Side-chain requirements for a minibinder against a Reichenbachiella cupin

A surface that mixes greasy and charged side chains asks two things of a binder: it must cover the nonpolar groups while leaving the charges access to water or a polar partner. The site studied here, formed mainly by the strands of a cupin from Reichenbachiella, posed this problem for a 67-residue helical minibinder. All structures and changes in binding were computed, and none was checked by experiment.

Target sequence: MKTAINQAIWTELLESDKPVVKVIEKSENLRILGIGLKQGVILTEHQTPYVTKLVLVEGEVEYEQGETKYLLRKFDELDIPVNIKHQVTSLSNSLFVLIQELSTDK

Starting binder sequence: SEERLRELKRAIDEIPDPRLRRLFQTIVRILERNGRSSDRIIDIATNIFVLAAADDPEALRAFAPFL

Predicted structure:
């Protein structure tokens, strides 16, 4: 049986007051991170220079960008703008995936 | 190999839940355009799928050959 990194994240988030972060894929042109947030945990404000898609696999989160807030539910996706500060607050035990395209050649 | 990836894409296309189906179609598309090998695409997609589809037995049955 192939062990899913997401299962490990889910187990760890149940006992963590901080974001659980694991690398699913990393190369020079692509990075995929799994993020687990126990209810109430915040992935604190930050920004990224990379084209990023957030894919919510389980749970509910509130995404905040400036004064704008989006409620995301299971299977929702959101394109995170480059170089814009944002944060993610977990409203229920949540797991999401960040898919980051590191290549500038499109 | 490429044949296994085509089988994976067919299994994804047959997922009844349109939101789950579209999610995995998008994931595979992004992996392909960023040069991931067929075996790596299958590995990444199945890793994410297991948690996403835990409560959807019809989707799990469709994906069973890859789990």
């Amino acid at each position: 049986m192939k062990t899913a990194i997401n299962q490990a994240i889910w187990t760890e988030l149940l006992e963590s007051d901080k974001p659980v972060v694991k690398v699913i894929e990393k190369s020079e042109n692509l990075r995929i991170l799994g993020i687990g947030l126990k209810q109430g945990v915040i992935l604190t404000e930050h920004q990224t220079p990379y084209v990023t898609k957030l894919v919510l696999v389980e749970g509910e989160v509130e995404y905040e960008q400036g004064e704008t807030k989006y409620l995301l539910r299971k299977f929702d996706e959101l394109d995170i703008p480059v170089n814009i500060k944002h944060q993610v607050t977990s409203l229920s035990n949540s797991l999401f995936v960040l898919i980051q395209e590191l290549s500038t050649d499109k | 190999s490429e044949e296994r990836l085509r089988e994976l894409k067919r299994a994804i296309d047959e997922i009844p839940d349109p939101r789950l189906r579209r999610l995995f179609q998008t994931i595979v598309r992004i992996l392909e355009r960023n040069g991931r090998s067929s075996d790596r695409i299958i590995d990444i997609a199945t890793n994410i799928f297991v948690l996403a589809a835990a409560d959807d037995p019809e989707a799990l049955r469709a994906f069973a050959p890859f789990l």

Initially, Leu20, Leu23 and Ile30 of the binder's second helix lay across the target's Phe75, Val55 and Ile99, while Leu51 of its third helix met the target's Asn6, Val57 and Leu95. The binder's Arg19 paired with the target's Asp76, its Arg33 with Glu101, and its Arg36 and Arg40 with Glu25. Each candidate carried substitutions in the binder and was compared with its parent, the best design up to that point.

The candidate combining Leu20Ile, Arg40Glu and Leu51Ile ranked worse. Position 40 lost its salt bridge to the target's Glu25 and its hydrogen bond to the Ile24 backbone, plausibly because an acid now faced an acid. Ile20 still touched the target's Phe75, while Ile51 left Val57 and Leu95 for Ile24.

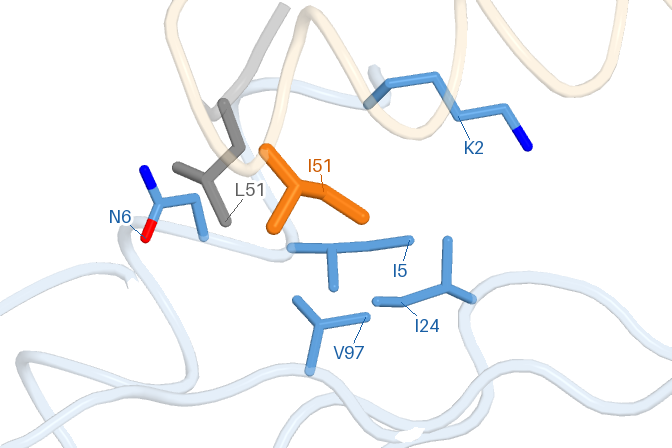
Leu51Ile near the target's Asn6 and Ile24, with the old binder laid onto the new pose (old side chain gray, new orange, target residues blue). Only one of the repeated predictions is pictured each time, with dashes for its possible hydrogen bonds; the text goes by what most predictions agree on, which may be fewer bonds.

Arg40Phe, Leu51Phe and Ala52Lys were strongly disfavored by the calculation, which found no reliable binding arrangement. Removing a partner of the target's Glu25, adding a ring near its Leu95 and placing a charge near its Val57 could each have contributed.

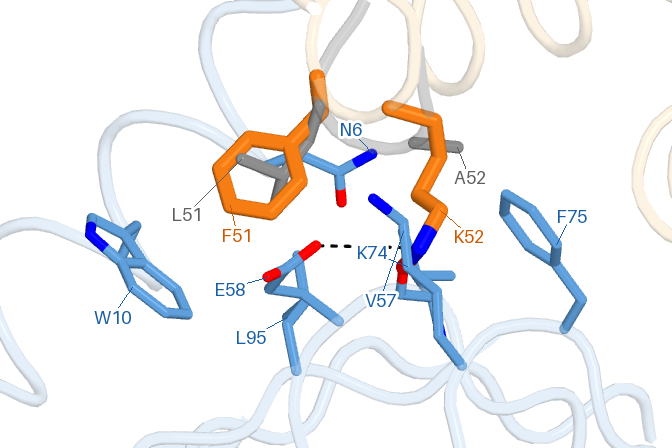
Leu51Phe and Ala52Lys with the target's Asn6, Val57, Phe75 and Leu95.

Asp17Leu with Ile44Glu ranked far worse, and its placement was uncertain. The binder's Asp17 had only grazed the target, but Ile44 had rested against the target's Glu25, where a second carboxylate would probably be repelled.

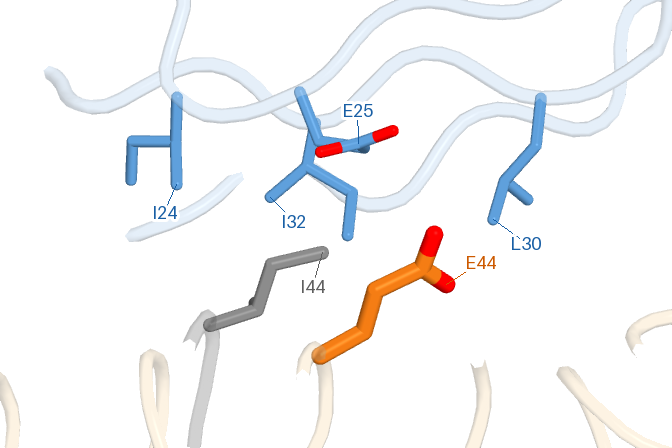
Ile44Glu with the target's Ile24, Glu25, Leu30 and Ile32.

Leu23Val, Arg36Lys and Ala52Met were together predicted to weaken binding. The shorter Val23 kept the target's Val55 but lost Phe75, and Lys36 kept hydrogen bonds to the target's Ser27 and Asn29 but no salt bridge to Glu25. Met52 gained packing on the target's Val55, Val57 and Phe75, apparently without compensating.

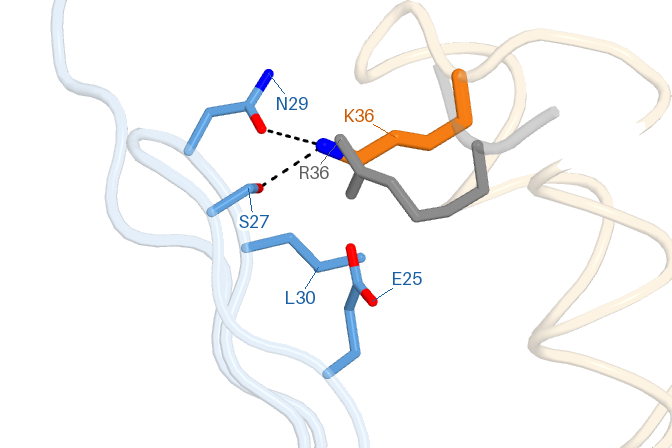
Arg36Lys with the target's Glu25, Ser27, Asn29 and Leu30.

A candidate bearing Arg19Met, Leu20Phe and Ile48Ser was predicted to bind much worse and could not be placed with confidence. Methionine could not reproduce arginine's bonds to the target's Asp76 and Lys74 backbone. The other substitutions added bulk beside the target's Phe75 and polarity near its Val57.

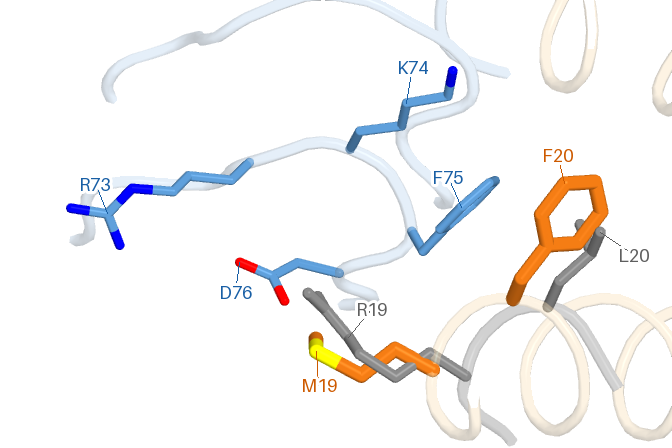
Arg19Met and Leu20Phe with the target's Arg73, Lys74, Phe75 and Asp76.

Arg36Lys with Ala54Pro ranked better and became the parent. This time Lys36 retained the salt bridge to the target's Glu25, along with contacts to Ser27 and Leu30. Pro54 made no persistent contact but may have stiffened its loop, since the binder's nearby Val50 gained packing on the target's Lys2 and Leu51 a backbone hydrogen bond with Asn6.

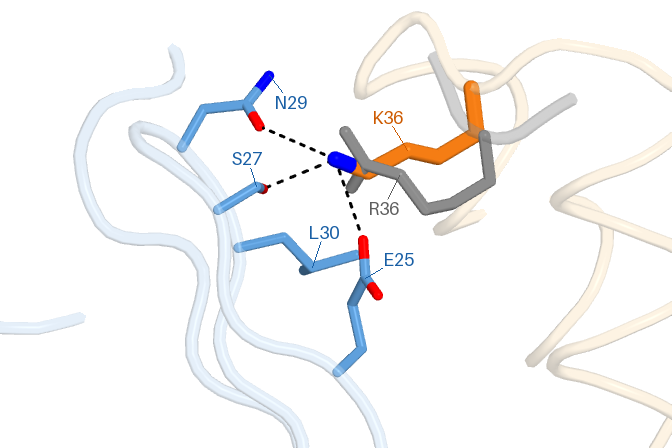
Arg36Lys beside the target's Glu25, Ser27, Asn29 and Leu30.

The calculation disfavored Leu31Tyr, Arg40Met and Leu67Phe. Tyr31 added packing on the target's Leu30 and Ile32, and Phe67 remained outside the interface. However, the target's Glu25 lost its salt bridges from both binder positions 36 and 40, which may have outweighed the added packing.

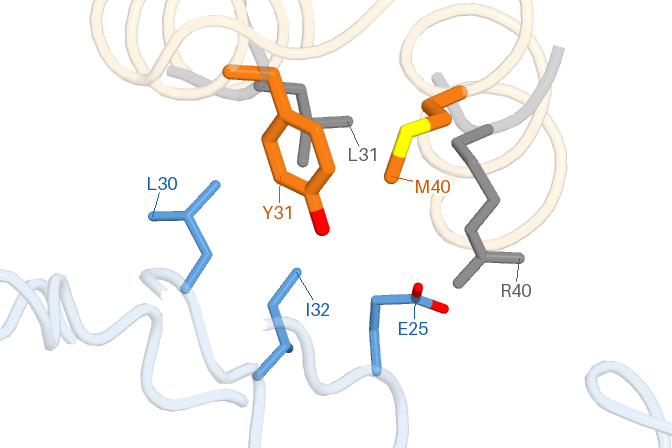
Leu31Tyr and Arg40Met with the target's Glu25, Leu30 and Ile32.

Lys36Tyr, Ile44Asn and Leu51Ser ranked worse. Tyr36 and Asn44 both hydrogen-bonded to the target's Glu25, but the charge pairing from position 36 was gone. Ser51 bonded to the target's Asn6 and gave up Leu95. Neutral hydrogen bonds seemed a poor exchange for a salt bridge and nonpolar contact.

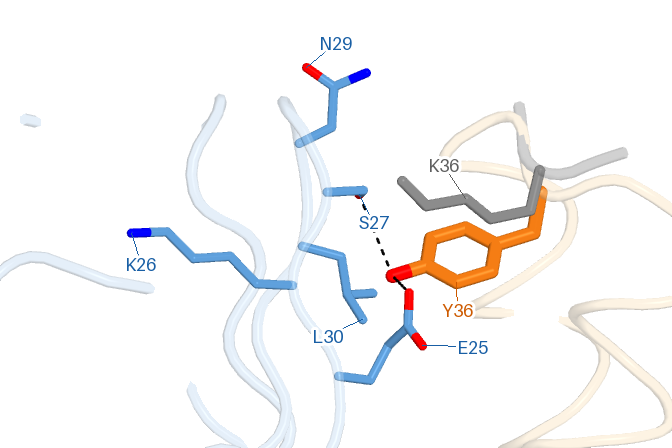
Lys36Tyr with the target's Glu25, Ser27, Asn29 and Leu30.

Weaker binding was also predicted for Leu23Val, Lys36Tyr and Leu51Met. Val23 added contact with the target's Glu77, and Met51 extended to its Ile24 and Val97. Against these gains, Tyr36 again replaced a salt bridge with hydrogen bonds, and the binder's Arg19 and Asn34 lost bonds to the target's Lys74 and Asn29, respectively.

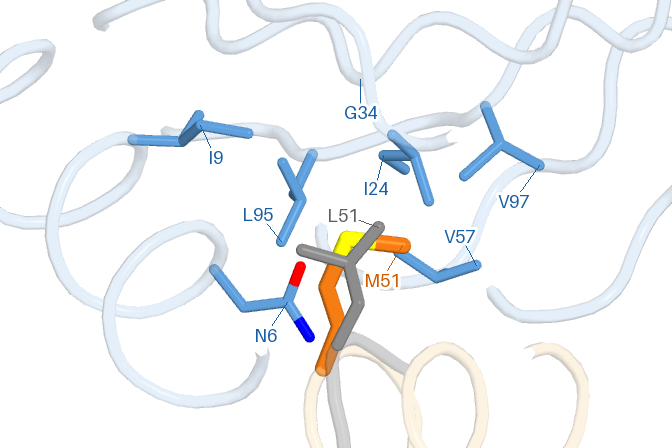
Leu51Met with the target's Asn6, Ile24, Leu95 and Val97.

Leu23Val, Val50Leu and Leu51Val were predicted to strengthen binding greatly, and all three were carried forward. Val51 left the target's Leu95 for Ile5 and Ile24 while keeping its backbone bond with Asn6. Val23 touched the target's Val55, Phe75 and Glu77, Leu50 lay on Lys2, and the binder's Ile27 and Pro54 gained Ile99 and Asn6, respectively. The compact valines may have let the helices seat better, although no substitution was isolated. Lys36 lost its salt bridge, so that pairing was evidently dispensable here.

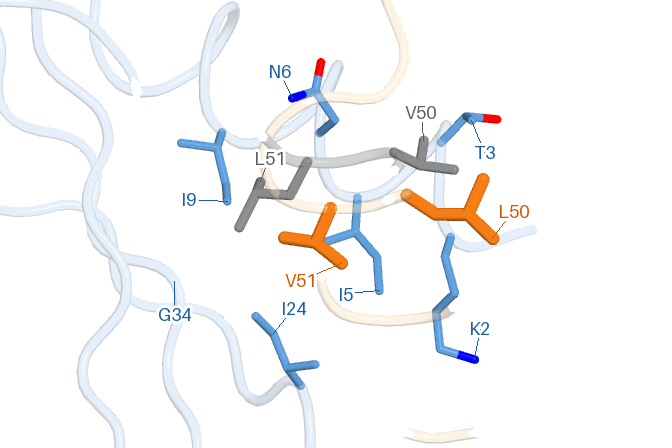
Leu51Val and Val50Leu with the target's Lys2, Ile5, Asn6 and Ile24.

Ile44Tyr, Val51Gln and Pro54Tyr ranked far worse, yielding no dependable model of the complex. Glutamine brought a polar amide to the spot between the target's Ile5 and Ile24, while the tyrosines may have crowded its Glu25, Thr3 and Asn6.

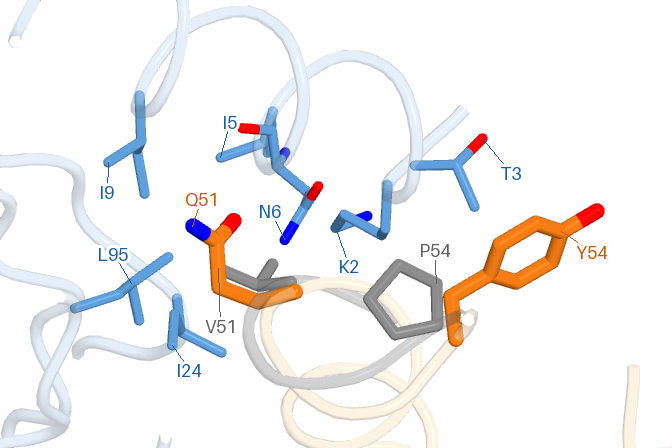
Val51Gln and Pro54Tyr, laid onto the earlier design's pose, with the target's Thr3, Ile5, Asn6 and Ile24.

Ile12Val with Asn47Arg ranked about level with the parent, which was retained. Position 12 stayed outside the interface. Arg47 traded packing on the target's Lys2 for a salt bridge to Glu25 and a bond to the Ile24 backbone, suggesting that another cation added little where the binder's Arg40 already served.

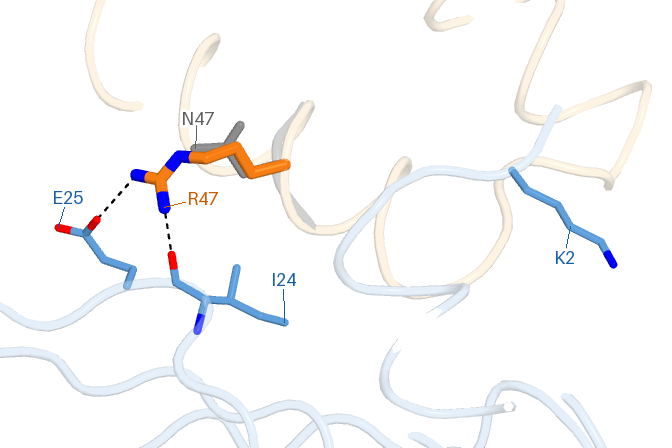
Asn47Arg with the target's Lys2, Ile24 and Glu25.

The calculation favored Ile42Val, Ile48Val and Ala53Met, and this candidate became the parent. Val42 made no lasting contact, Val48 preserved packing on the target's Ile32, and the longer Met53 reached its Val57. The binder's Leu50, Pro54 and Asp55 also formed new contacts with the target's Thr3 or Met1, so closer engagement of that chain end may have helped.

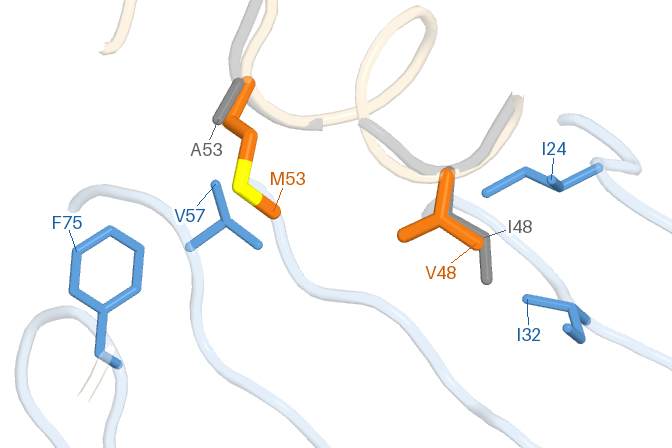
Ile48Val and Ala53Met with the target's Ile24, Ile32, Val57 and Phe75.

Arg19Gln with Val51Ala was predicted to weaken binding sharply, leaving the binder's position unresolved. Glutamine removed the charge from a residue that had engaged the target's Lys74 backbone and Phe75, and alanine was probably too small to bridge the target's Ile5 and Ile24.

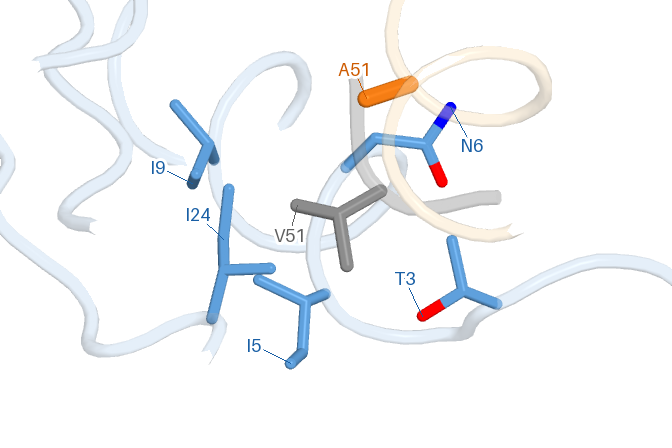
Val51Ala with the target's Ile5, Asn6, Ile9 and Ile24.

Thr26Trp, Asn34Lys and Val51Tyr ranked far worse. Yet Trp26 added the target's Ile99, Lys34 formed a salt bridge with its Glu101, and Tyr51 reached its Ile9, Leu95 and Val97 and bonded to the strand backbone. The binder's Ile30, Lys36 and Met53 lost some packing, but the contacts did not explain so large a decline.

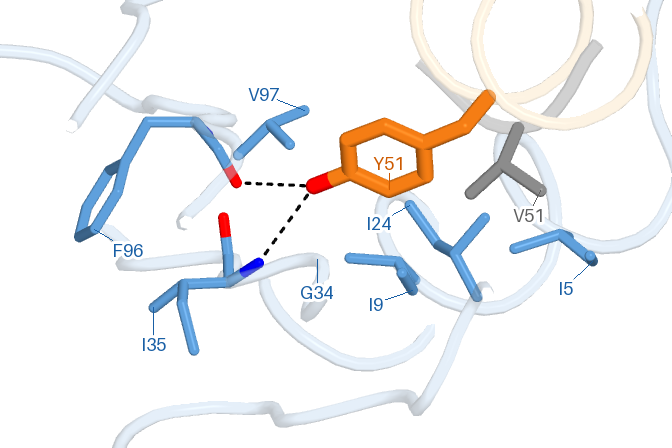
Val51Tyr with the target's Ile5, Ile9, Ile24, Ile35, Phe96 and Val97.

Much weaker binding was predicted for Ile27Thr, Asp55Glu and Leu60Arg. Thr27 still met the target's Ile99, though with a more polar side chain, and Arg60 made no stable contact. Glu55 lost aspartate's hold on the target's Met1 and Lys2, and the binder's Leu50 released Thr3, suggesting that the target's N-terminus had come loose from the binder.

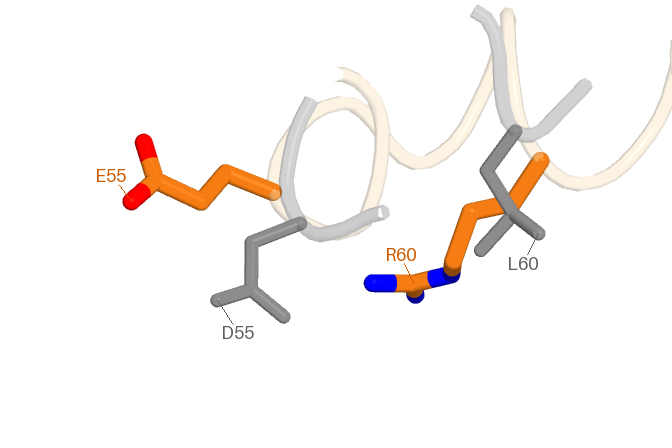
Asp55Glu and Leu60Arg, with the old binder laid onto the new pose and no target residue near enough to draw.

Arg22Val, Asn47Arg and Leu50Glu were disfavored by the calculation. Position 22 remained peripheral, Arg47 again paired with the target's Glu25, and Glu50 preserved the contacts with its Thr3. The cost may have arisen in the following binder loop, where Met53 left the target's Val57 and Pro54 left Met1 and Asn6 for other partners.

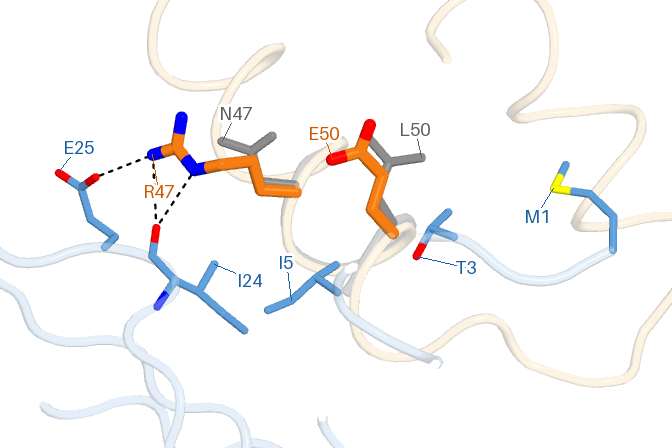
Leu50Glu and Asn47Arg with the target's Met1, Thr3, Ile24 and Glu25.

Arg19Thr, Ile27Trp and Leu50His ranked far worse, with no trustworthy docking arrangement. Threonine was probably too short to reach the target's Lys74 backbone, and the new rings may have fitted poorly against its Ile99 and Thr3.

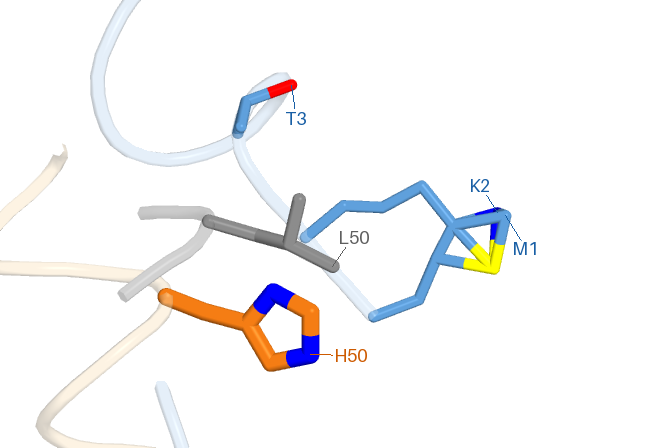
Leu50His with the target's Met1, Lys2 and Thr3.

Val23Tyr, Ile44His and Leu50Tyr were predicted to bind far worse, and no convincing complex emerged. All three replaced aliphatic interface residues with rings. Crowding was plausible, particularly where the small Val23 had sat among the target's Val55, Phe75 and Glu77.

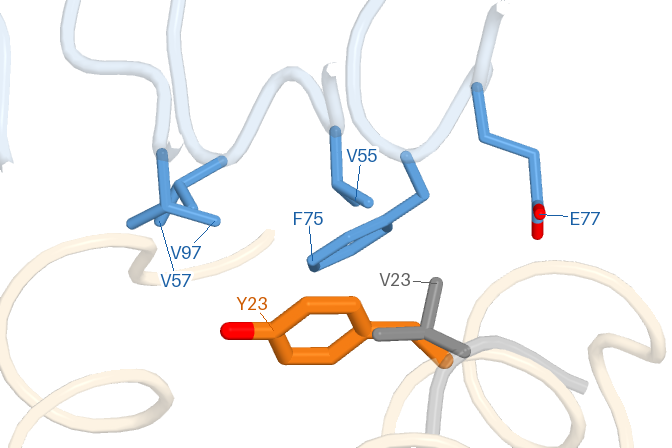
Val23Tyr with the target's Val55, Val57, Phe75 and Glu77.

The best design overall carried Leu23Val, Arg36Lys, Ile42Val, Ile48Val, Val50Leu, Leu51Val, Ala53Met and Ala54Pro. It ranked far better than the starting binder, and its interface was modelled with confidence.

Final binder sequence: SEERLRELKRAIDEIPDPRLRRVFQTIVRILERNGKSSDRIVDIATNVFLVAMPDDPEALRAFAPFL

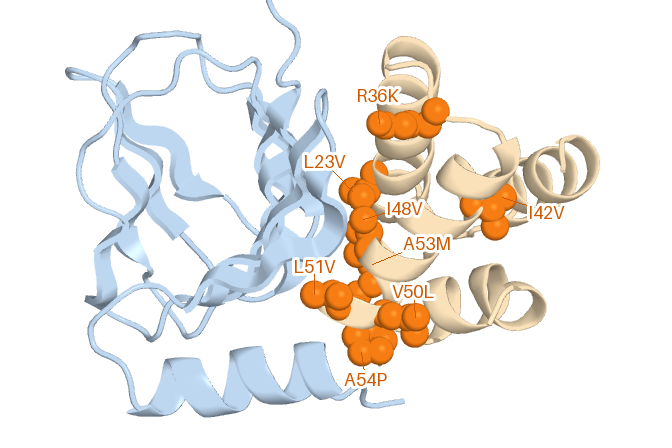
The final complex, with the target pale blue, the binder pale orange and side chains that differ from the start as orange spheres.

The predictions favored a core of modest aliphatic side chains: binder positions 20 and 23 against the target's Phe75 and Val55, positions 27 and 30 against Ile99, position 44 against Glu25, position 48 against Ile32, and valine at 51 between Ile5 and Ile24. Beyond this core, they favored methionine at 53 reaching the target's Val57, with the binder's Leu50, Pro54 and Asp55 holding the target's N-terminus.

Around the edge, the preferred design kept the binder's Arg19 at the target's Lys74 backbone, Arg33 and Asn34 at Glu101, Lys36 at Ser27 and Asn29, and Arg40 at Glu25. Every candidate that replaced Arg19 or Arg40 ranked worse, as did those with acids facing Glu25, new aromatic rings in the interface, or a polar or very small residue at 51. Because substitutions always came in groups, these preferences remained inferences, but together they pointed to compact nonpolar packing bordered by a few well-placed cations.